The starting design is a 67-residue minibinder with three helices, modelled against 6-carboxy-5,6,7,8-tetrahydropterin synthase.

Target sequence: MSISVTLSFRWPMGHRILGLEGEGSKCRNIHGHNWTADVELPNDDGELEFGEVKRALGDWIEGVLDHGFLVEDSDPFRAYLMEHELKHYTIVGPPTTEAVCELLAHQCHRLLHVSPLKVHVLEGYRNAATWYQDVTLKGFR

Starting design: MSEKEKLKKKYKKFQKKAKELAKKLPEEKRPEVLKKFSKPRFFDLDDLEESYSFKVWQVERYVEKLK

Modelled complex:
């Protein structure tokens, strides 16, 4: 029997997607959403320190993403954000909902030294993406 | 070295490592691994080693899944 814990986070954040096909794509305009994320972590032995883990991820989201802009490294808007000292986080590649999923999985690896089983991100009310751990291996955490 | 040059070198290093890891699989399964990880997404541009480590970990787990 496998047991997991799901941590939920919400934060406002802006972004845009420059590389979308179709010249009428609304996503290339600067815009924002109320983002939500459900991060599912393994807890088969019940030893996960829920409060500490939630604080680590939550503090990172609040400090780095919350009320900021998620910007692609090649986006010319990045220079404006830097020049005017506006809160932003830079990633390689388009800052899609899928990228946010992967970013949070990366932070679990970096901050908690554990791979989540699943990361589900909702962009507003209707757009969602899910990242899954491909394999759970015995002895891997 | 510029940020762009650092990224290019890290991408090349990753592609080489992914090919090495895929060799644990029969030849017919190797293209699937390389296709899945052909365009890795990196984070933490001021410390690319963490993104590299995470992507390598993802390849390792995917290879184990396909064994």

The binder's loop between helices 2 and 3 lies along a target strand, with binder Phe43 nestled against target Ile91, Glu102, Leu103 and His106. Binder helix 3 rests on the target helix bearing His106 and reaches the target loop around Asp134. All structures and binding outcomes here are computed, and none is measured. Every substitution is in the binder, and each variant is compared with the baseline, the best design so far.

What happens on changing lysine 39 to asparagine, leucine 45 to proline and glutamate 50 to aspartate?

Result: Predicted binding is reduced. In the baseline, loop residue Leu45 touches target Thr90 and Val92, Glu50 in helix 3 meets target Arg110, and Lys39 has no stable partner. The variant cannot be placed reliably, so the cause is unresolved.

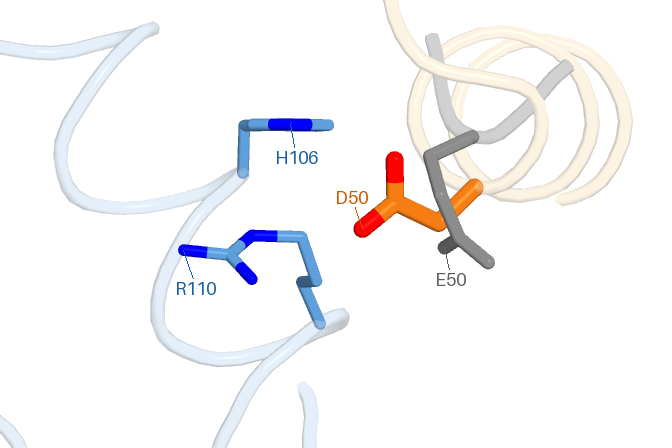
Glutamate 50 to aspartate near target His106 and Arg110, laid onto the baseline pose, with the old side chain gray, the new orange and target residues blue. The close-ups each come from a single predicted structure, whose polar contacts are dashed; only those that persist from model to model count as bonds in the text.

How does helix 3 respond to changing glutamate 64 to lysine and lysine 65 to tyrosine?

Result: Predicted affinity is lower. Glu64 has no lasting contact, while Lys65 leans on target Val135. The charge reversal or the bulky ring could be responsible, but the variant's position is too uncertain to tell.

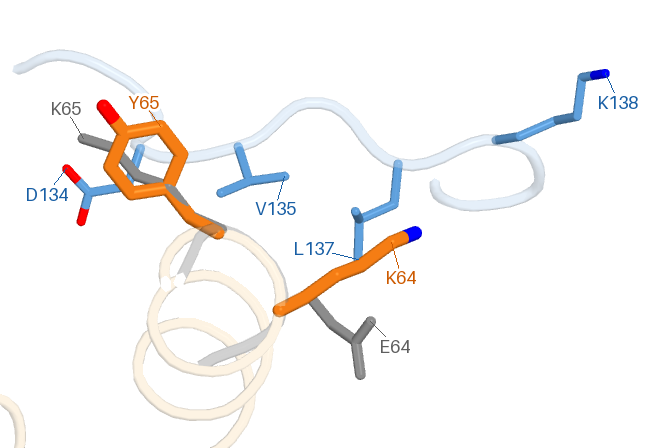
Glutamate 64 to lysine and lysine 65 to tyrosine, laid onto the baseline pose near target Asp134, Val135, Leu137 and Lys138.

What about glutamate 3 to leucine with glutamate 64 to leucine?

Result: The pair is predicted to weaken binding, and no dependable pose emerges. Leucine cannot reproduce the salt bridge from Glu3, in helix 1, to target Arg78, which may contribute.

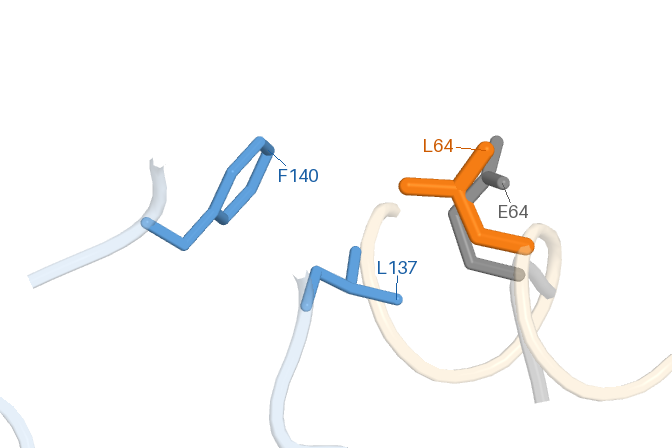
Glutamate 64 to leucine, laid onto the baseline pose near target Leu137 and Phe140.

What follows from lysine 36 to histidine and phenylalanine 42 to isoleucine?

Result: These substitutions are predicted to destabilize the complex, whose arrangement becomes uncertain. Lys36 in helix 2 only grazes target Asp134, while Phe42 forms a backbone hydrogen bond with target Val92. A side chain branched close to the backbone might disturb that pairing.

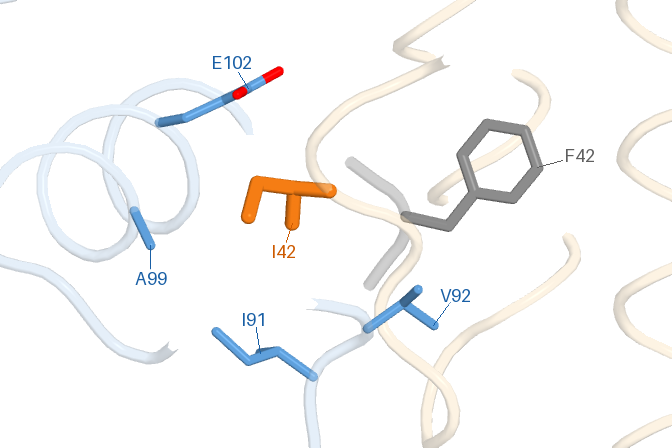
Phenylalanine 42 to isoleucine near target Ile91, Val92, Ala99 and Glu102.

How does the design fare with phenylalanine 43 to histidine and tryptophan 57 to serine?

Result: Predicted affinity falls, with no trustworthy placement. Histidine is more polar than Phe43 and may suit target Ile91 and Leu103 poorly. Serine also removes the ring that Trp57 lays against target His109 and Ser115, so the effects cannot be separated.

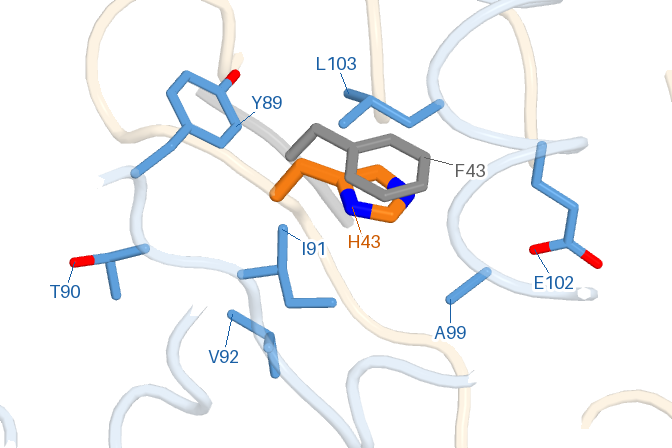
Phenylalanine 43 to histidine near target Ile91, Val92, Glu102 and Leu103.

What comes of glutamate 3 to alanine, glutamate 50 to lysine and glutamate 64 to methionine?

Result: Weaker binding is predicted, and the pose is unsettled. Ala3 cannot bridge to target Arg78, and Lys50 would bring positive charge toward target Arg110. Either is a plausible cost.

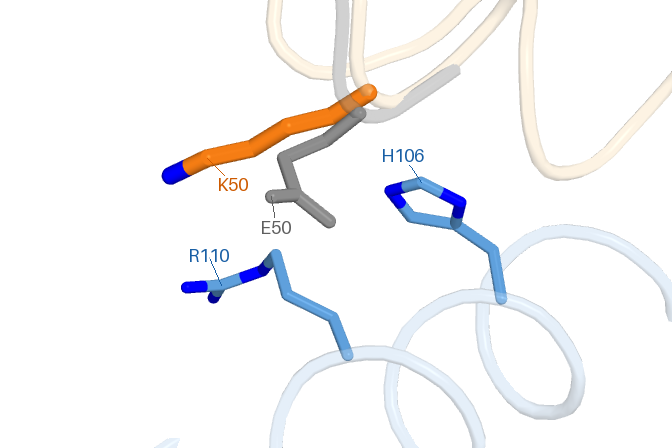
Glutamate 50 to lysine near target His106 and Arg110.

What if lysine 36 to histidine is paired with phenylalanine 54 to glutamine?

Result: Predicted binding is reduced, without a clear docking position. Phe54 in helix 3 covers target Ala105, His106 and His109, and flexible, polar glutamine probably replaces its flat surface poorly. His36 could also contribute.

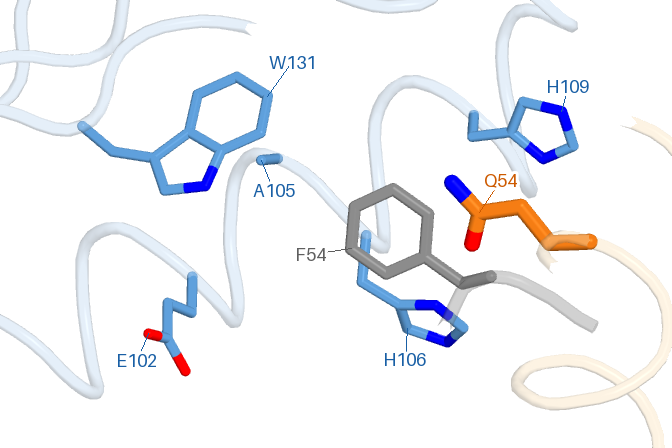
Phenylalanine 54 to glutamine near target Glu102, Ala105, His106, His109 and Trp131.

What is the effect of arginine 41 to glutamate and phenylalanine 54 to methionine?

Result: Predicted binding is essentially unchanged, and the baseline stays. Loop residue Arg41 touches target Ala99 and bridges to target Glu102, whereas Glu41 finds no regular partner. Met54 retains only target His106. The binder sits differently, so this does not show that the original pose tolerates these losses.

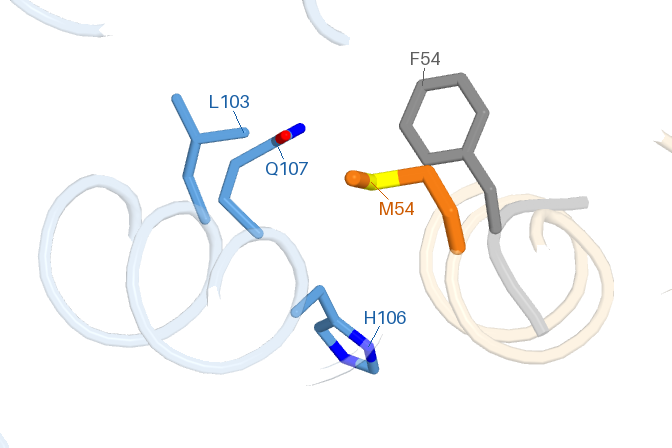
Phenylalanine 54 to methionine near target Leu103, His106 and Gln107, with the old binder laid onto the new pose.

What happens with lysine 36 to arginine, phenylalanine 43 to alanine and lysine 65 to arginine?

Result: Predicted affinity is about the same, and the variant is not kept. Again the binder adopts another pose. Ala43 gives up the phenylalanine's contacts and merely brushes target Met82, and both arginines touch the target only lightly. These contacts do not explain the tie.

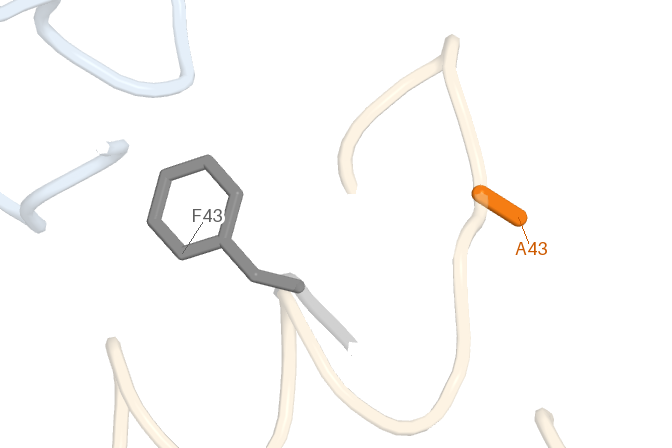
Phenylalanine 43 to alanine, with the old binder laid onto the new pose and no target residue close enough to draw.

How about phenylalanine 42 to valine with glutamine 58 to valine?

Result: The complex is predicted to be destabilized, and its geometry is unreliable. Gln58 only skims target Glu102 and Trp131, but valine is a poor helix former and could unsettle helix 3. Val42, like isoleucine, puts branching beside the backbone bond to target Val92.

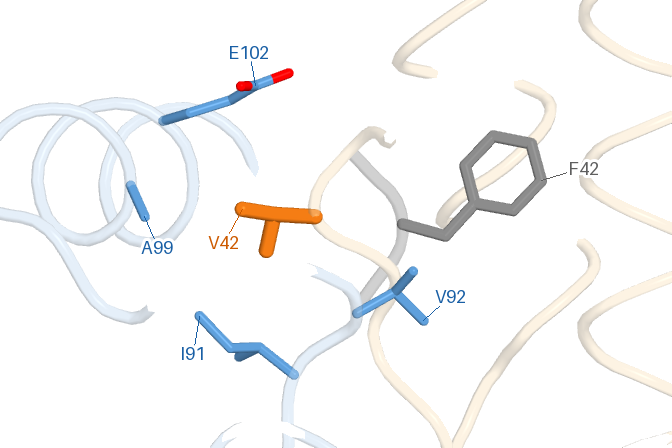
Phenylalanine 42 to valine near target Ile91, Val92, Ala99 and Glu102.

What follows from lysine 24 to glutamine, tryptophan 57 to alanine and lysine 65 to serine?

Result: Predicted binding is improved, and this variant becomes the baseline. Ser65 keeps contact with target Val135, and its short polar side chain comes with a new hydrogen bond to target Thr136. Neither Gln24, in helix 1, nor Ala57 engages the target. With the tryptophan gone, binder Ser53 hydrogen-bonds to target His109, and binder Arg61 switches its hydrogen bond from target Gln133 to Ser115. Helix 3 may be settling differently, though no substitution can be credited alone. The large ring at position 57 appears dispensable.

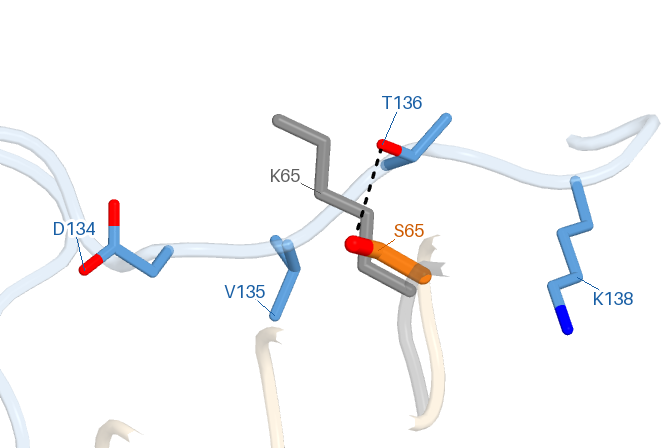
Lysine 65 to serine near target Asp134, Val135, Thr136 and Lys138.

What comes of phenylalanine 42 to leucine, glutamate 50 to aspartate and lysine 67 to tryptophan?

Result: Predicted affinity is lower. Leu42 grazes target Val92, as Phe42 does in this baseline. Asp50 still meets target Arg110 and adds a backbone hydrogen bond to target His106, while the terminal Trp67 loses a faint contact with target Lys138. These small differences do not account for the decline.

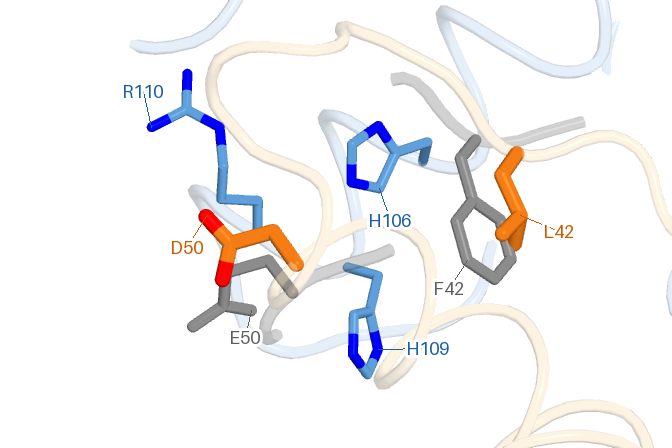
Glutamate 50 to aspartate and phenylalanine 42 to leucine, with target His106, His109 and Arg110.

What is the effect of lysine 36 to arginine and serine 51 to tyrosine?

Result: This pair is predicted to weaken binding. Arg36 preserves the salt bridge that Lys36 now makes with target Asp134. Tyr51 in helix 3 presses against target His106, which serine hardly reaches, and hydrogen-bonds to target Glu102. However, binder Phe43 loses His106, and the salt bridge to target Arg110 passes from binder Asp44 to Asp47. The new ring may be crowding an existing contact.

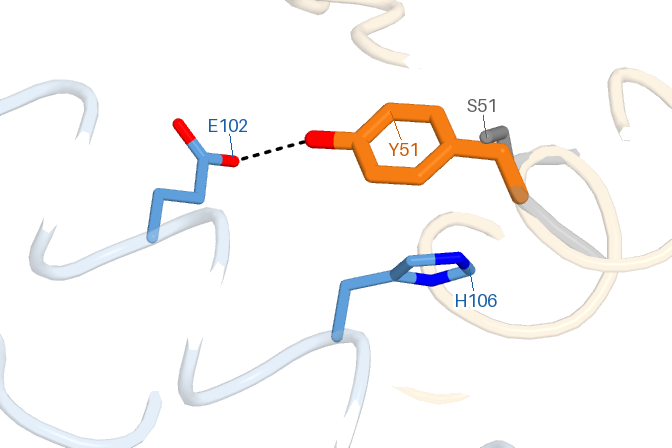
Serine 51 to tyrosine near target Glu102 and His106.

What about phenylalanine 37 to tyrosine with phenylalanine 54 to serine?

Result: Predicted binding is sharply reduced, with no credible pose. Phe37 in helix 2 has only a glancing contact with target Asp134, whereas Phe54 now spans target Glu102, Ala105, His106, His109 and Trp131. Serine is too small to cover that surface, making it the likelier cause.

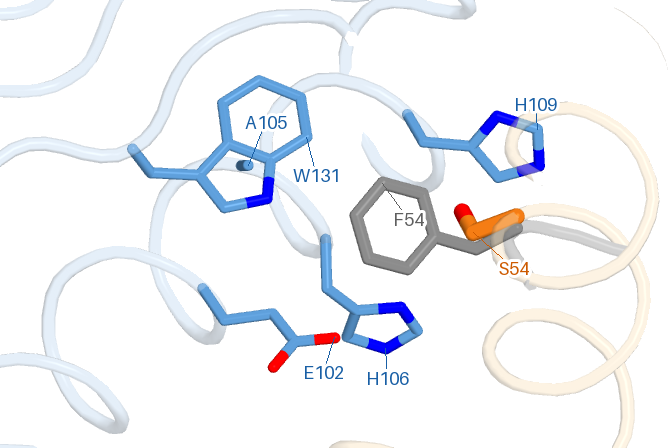
Phenylalanine 54 to serine, laid onto the baseline pose near target Glu102, Ala105, His106, His109 and Trp131.

How does the design fare with leucine 7 to isoleucine and leucine 45 to proline?

Result: Predicted affinity is much higher, and both substitutions enter the baseline. Ile7 in helix 1 keeps target Val92, while Pro45 keeps target Thr90 but releases Val92. Binder Phe42 now rests against Val92, and binder Phe43 gains a backbone hydrogen bond to it. Proline may stiffen the loop in a shape suited to this pairing.

The gain comes despite binder Asp44 losing its bridge to target Arg110, binder Arg61 losing its bond to target Ser115, and binder Glu3 approaching the like-charged target Asp73. Pro45 also appears in the first variant, so its effect seems to depend on the accompanying residues.

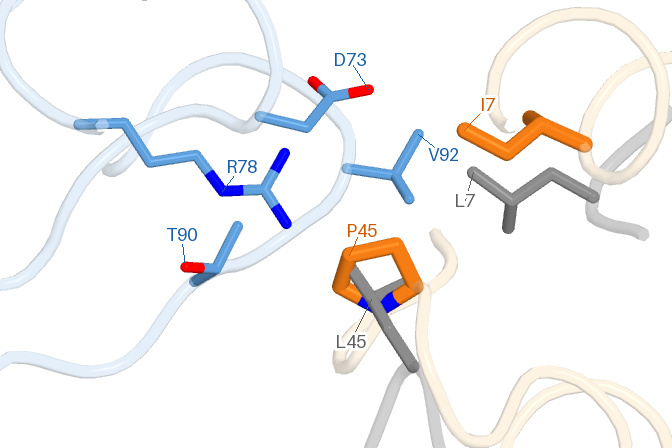
Leucine 45 to proline and leucine 7 to isoleucine near target Asp73, Arg78, Thr90 and Val92.

What happens on changing lysine 55 to glutamine and glutamine 58 to arginine?

Result: The pair is predicted to strengthen binding greatly and is kept. In helix 3, Gln55 replaces the lysine's salt bridge to target Glu102 with a hydrogen bond. Arg58 replaces a hydrogen bond to target Asp134 with salt bridges to both Glu102 and Asp134. Arginine's long, positive side chain suits the gap between two acids, and removing the neighboring lysine may ease repulsion, though neither substitution is tested alone.

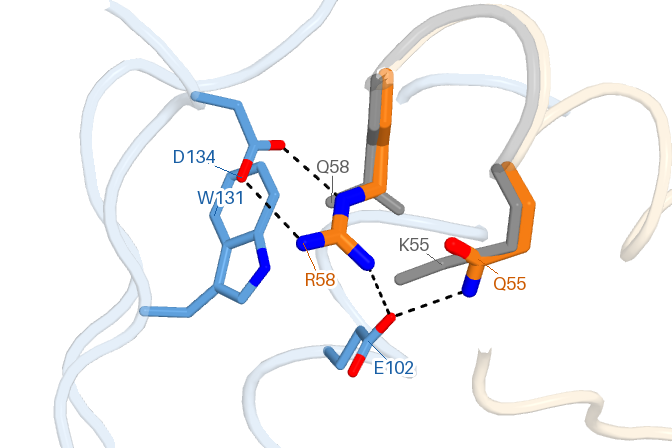
Glutamine 58 to arginine and lysine 55 to glutamine near target Glu102, Trp131 and Asp134.

This last variant is the best overall, with a confidently modelled interface and predicted binding far stronger than at the start. It carries Ile7, Gln24, Pro45, Gln55, Ala57, Arg58 and Ser65.

Final design: MSEKEKIKKKYKKFQKKAKELAKQLPEEKRPEVLKKFSKPRFFDPDDLEESYSFQVARVERYVESLK

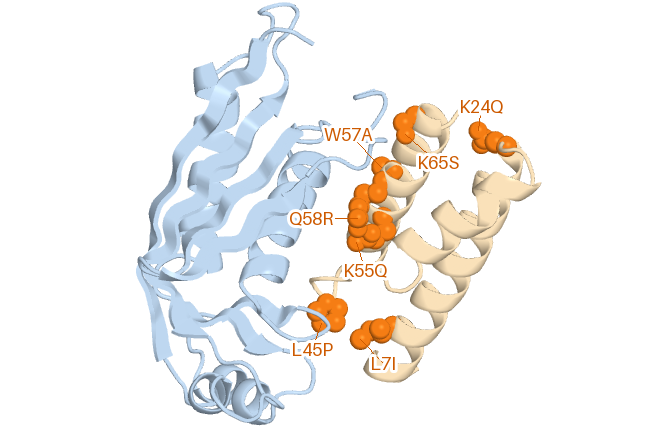
The whole final complex, with the target pale blue, the binder pale orange and side chains that differ from the start as orange spheres.

The predictions favor two aromatic anchors on the binder: Phe43 against target Ile91, Leu103 and His106, and Phe54 across target Ala105, His106 and His109. They favor a loop whose Phe42 and Phe43 pair with the backbone of target Val92, accompanied by Pro45 and a hydrophobic residue at position 7. Target Glu102 and Asp134 suit positive partners at binder positions 36, 41 and 58, with neutral, polar Gln55 alongside. Small residues suit binder positions 53, 57 and 65, with the serines hydrogen-bonding to target His109 and Thr136.

The predictions disfavor small or polar replacements for either anchor, aliphatic residues at binder position 42, a bulky ring at 51, and loss of the glutamates at 3 and 50, which face target Arg78 and Arg110. Each of these cautions remains an inference from substitutions made in combination.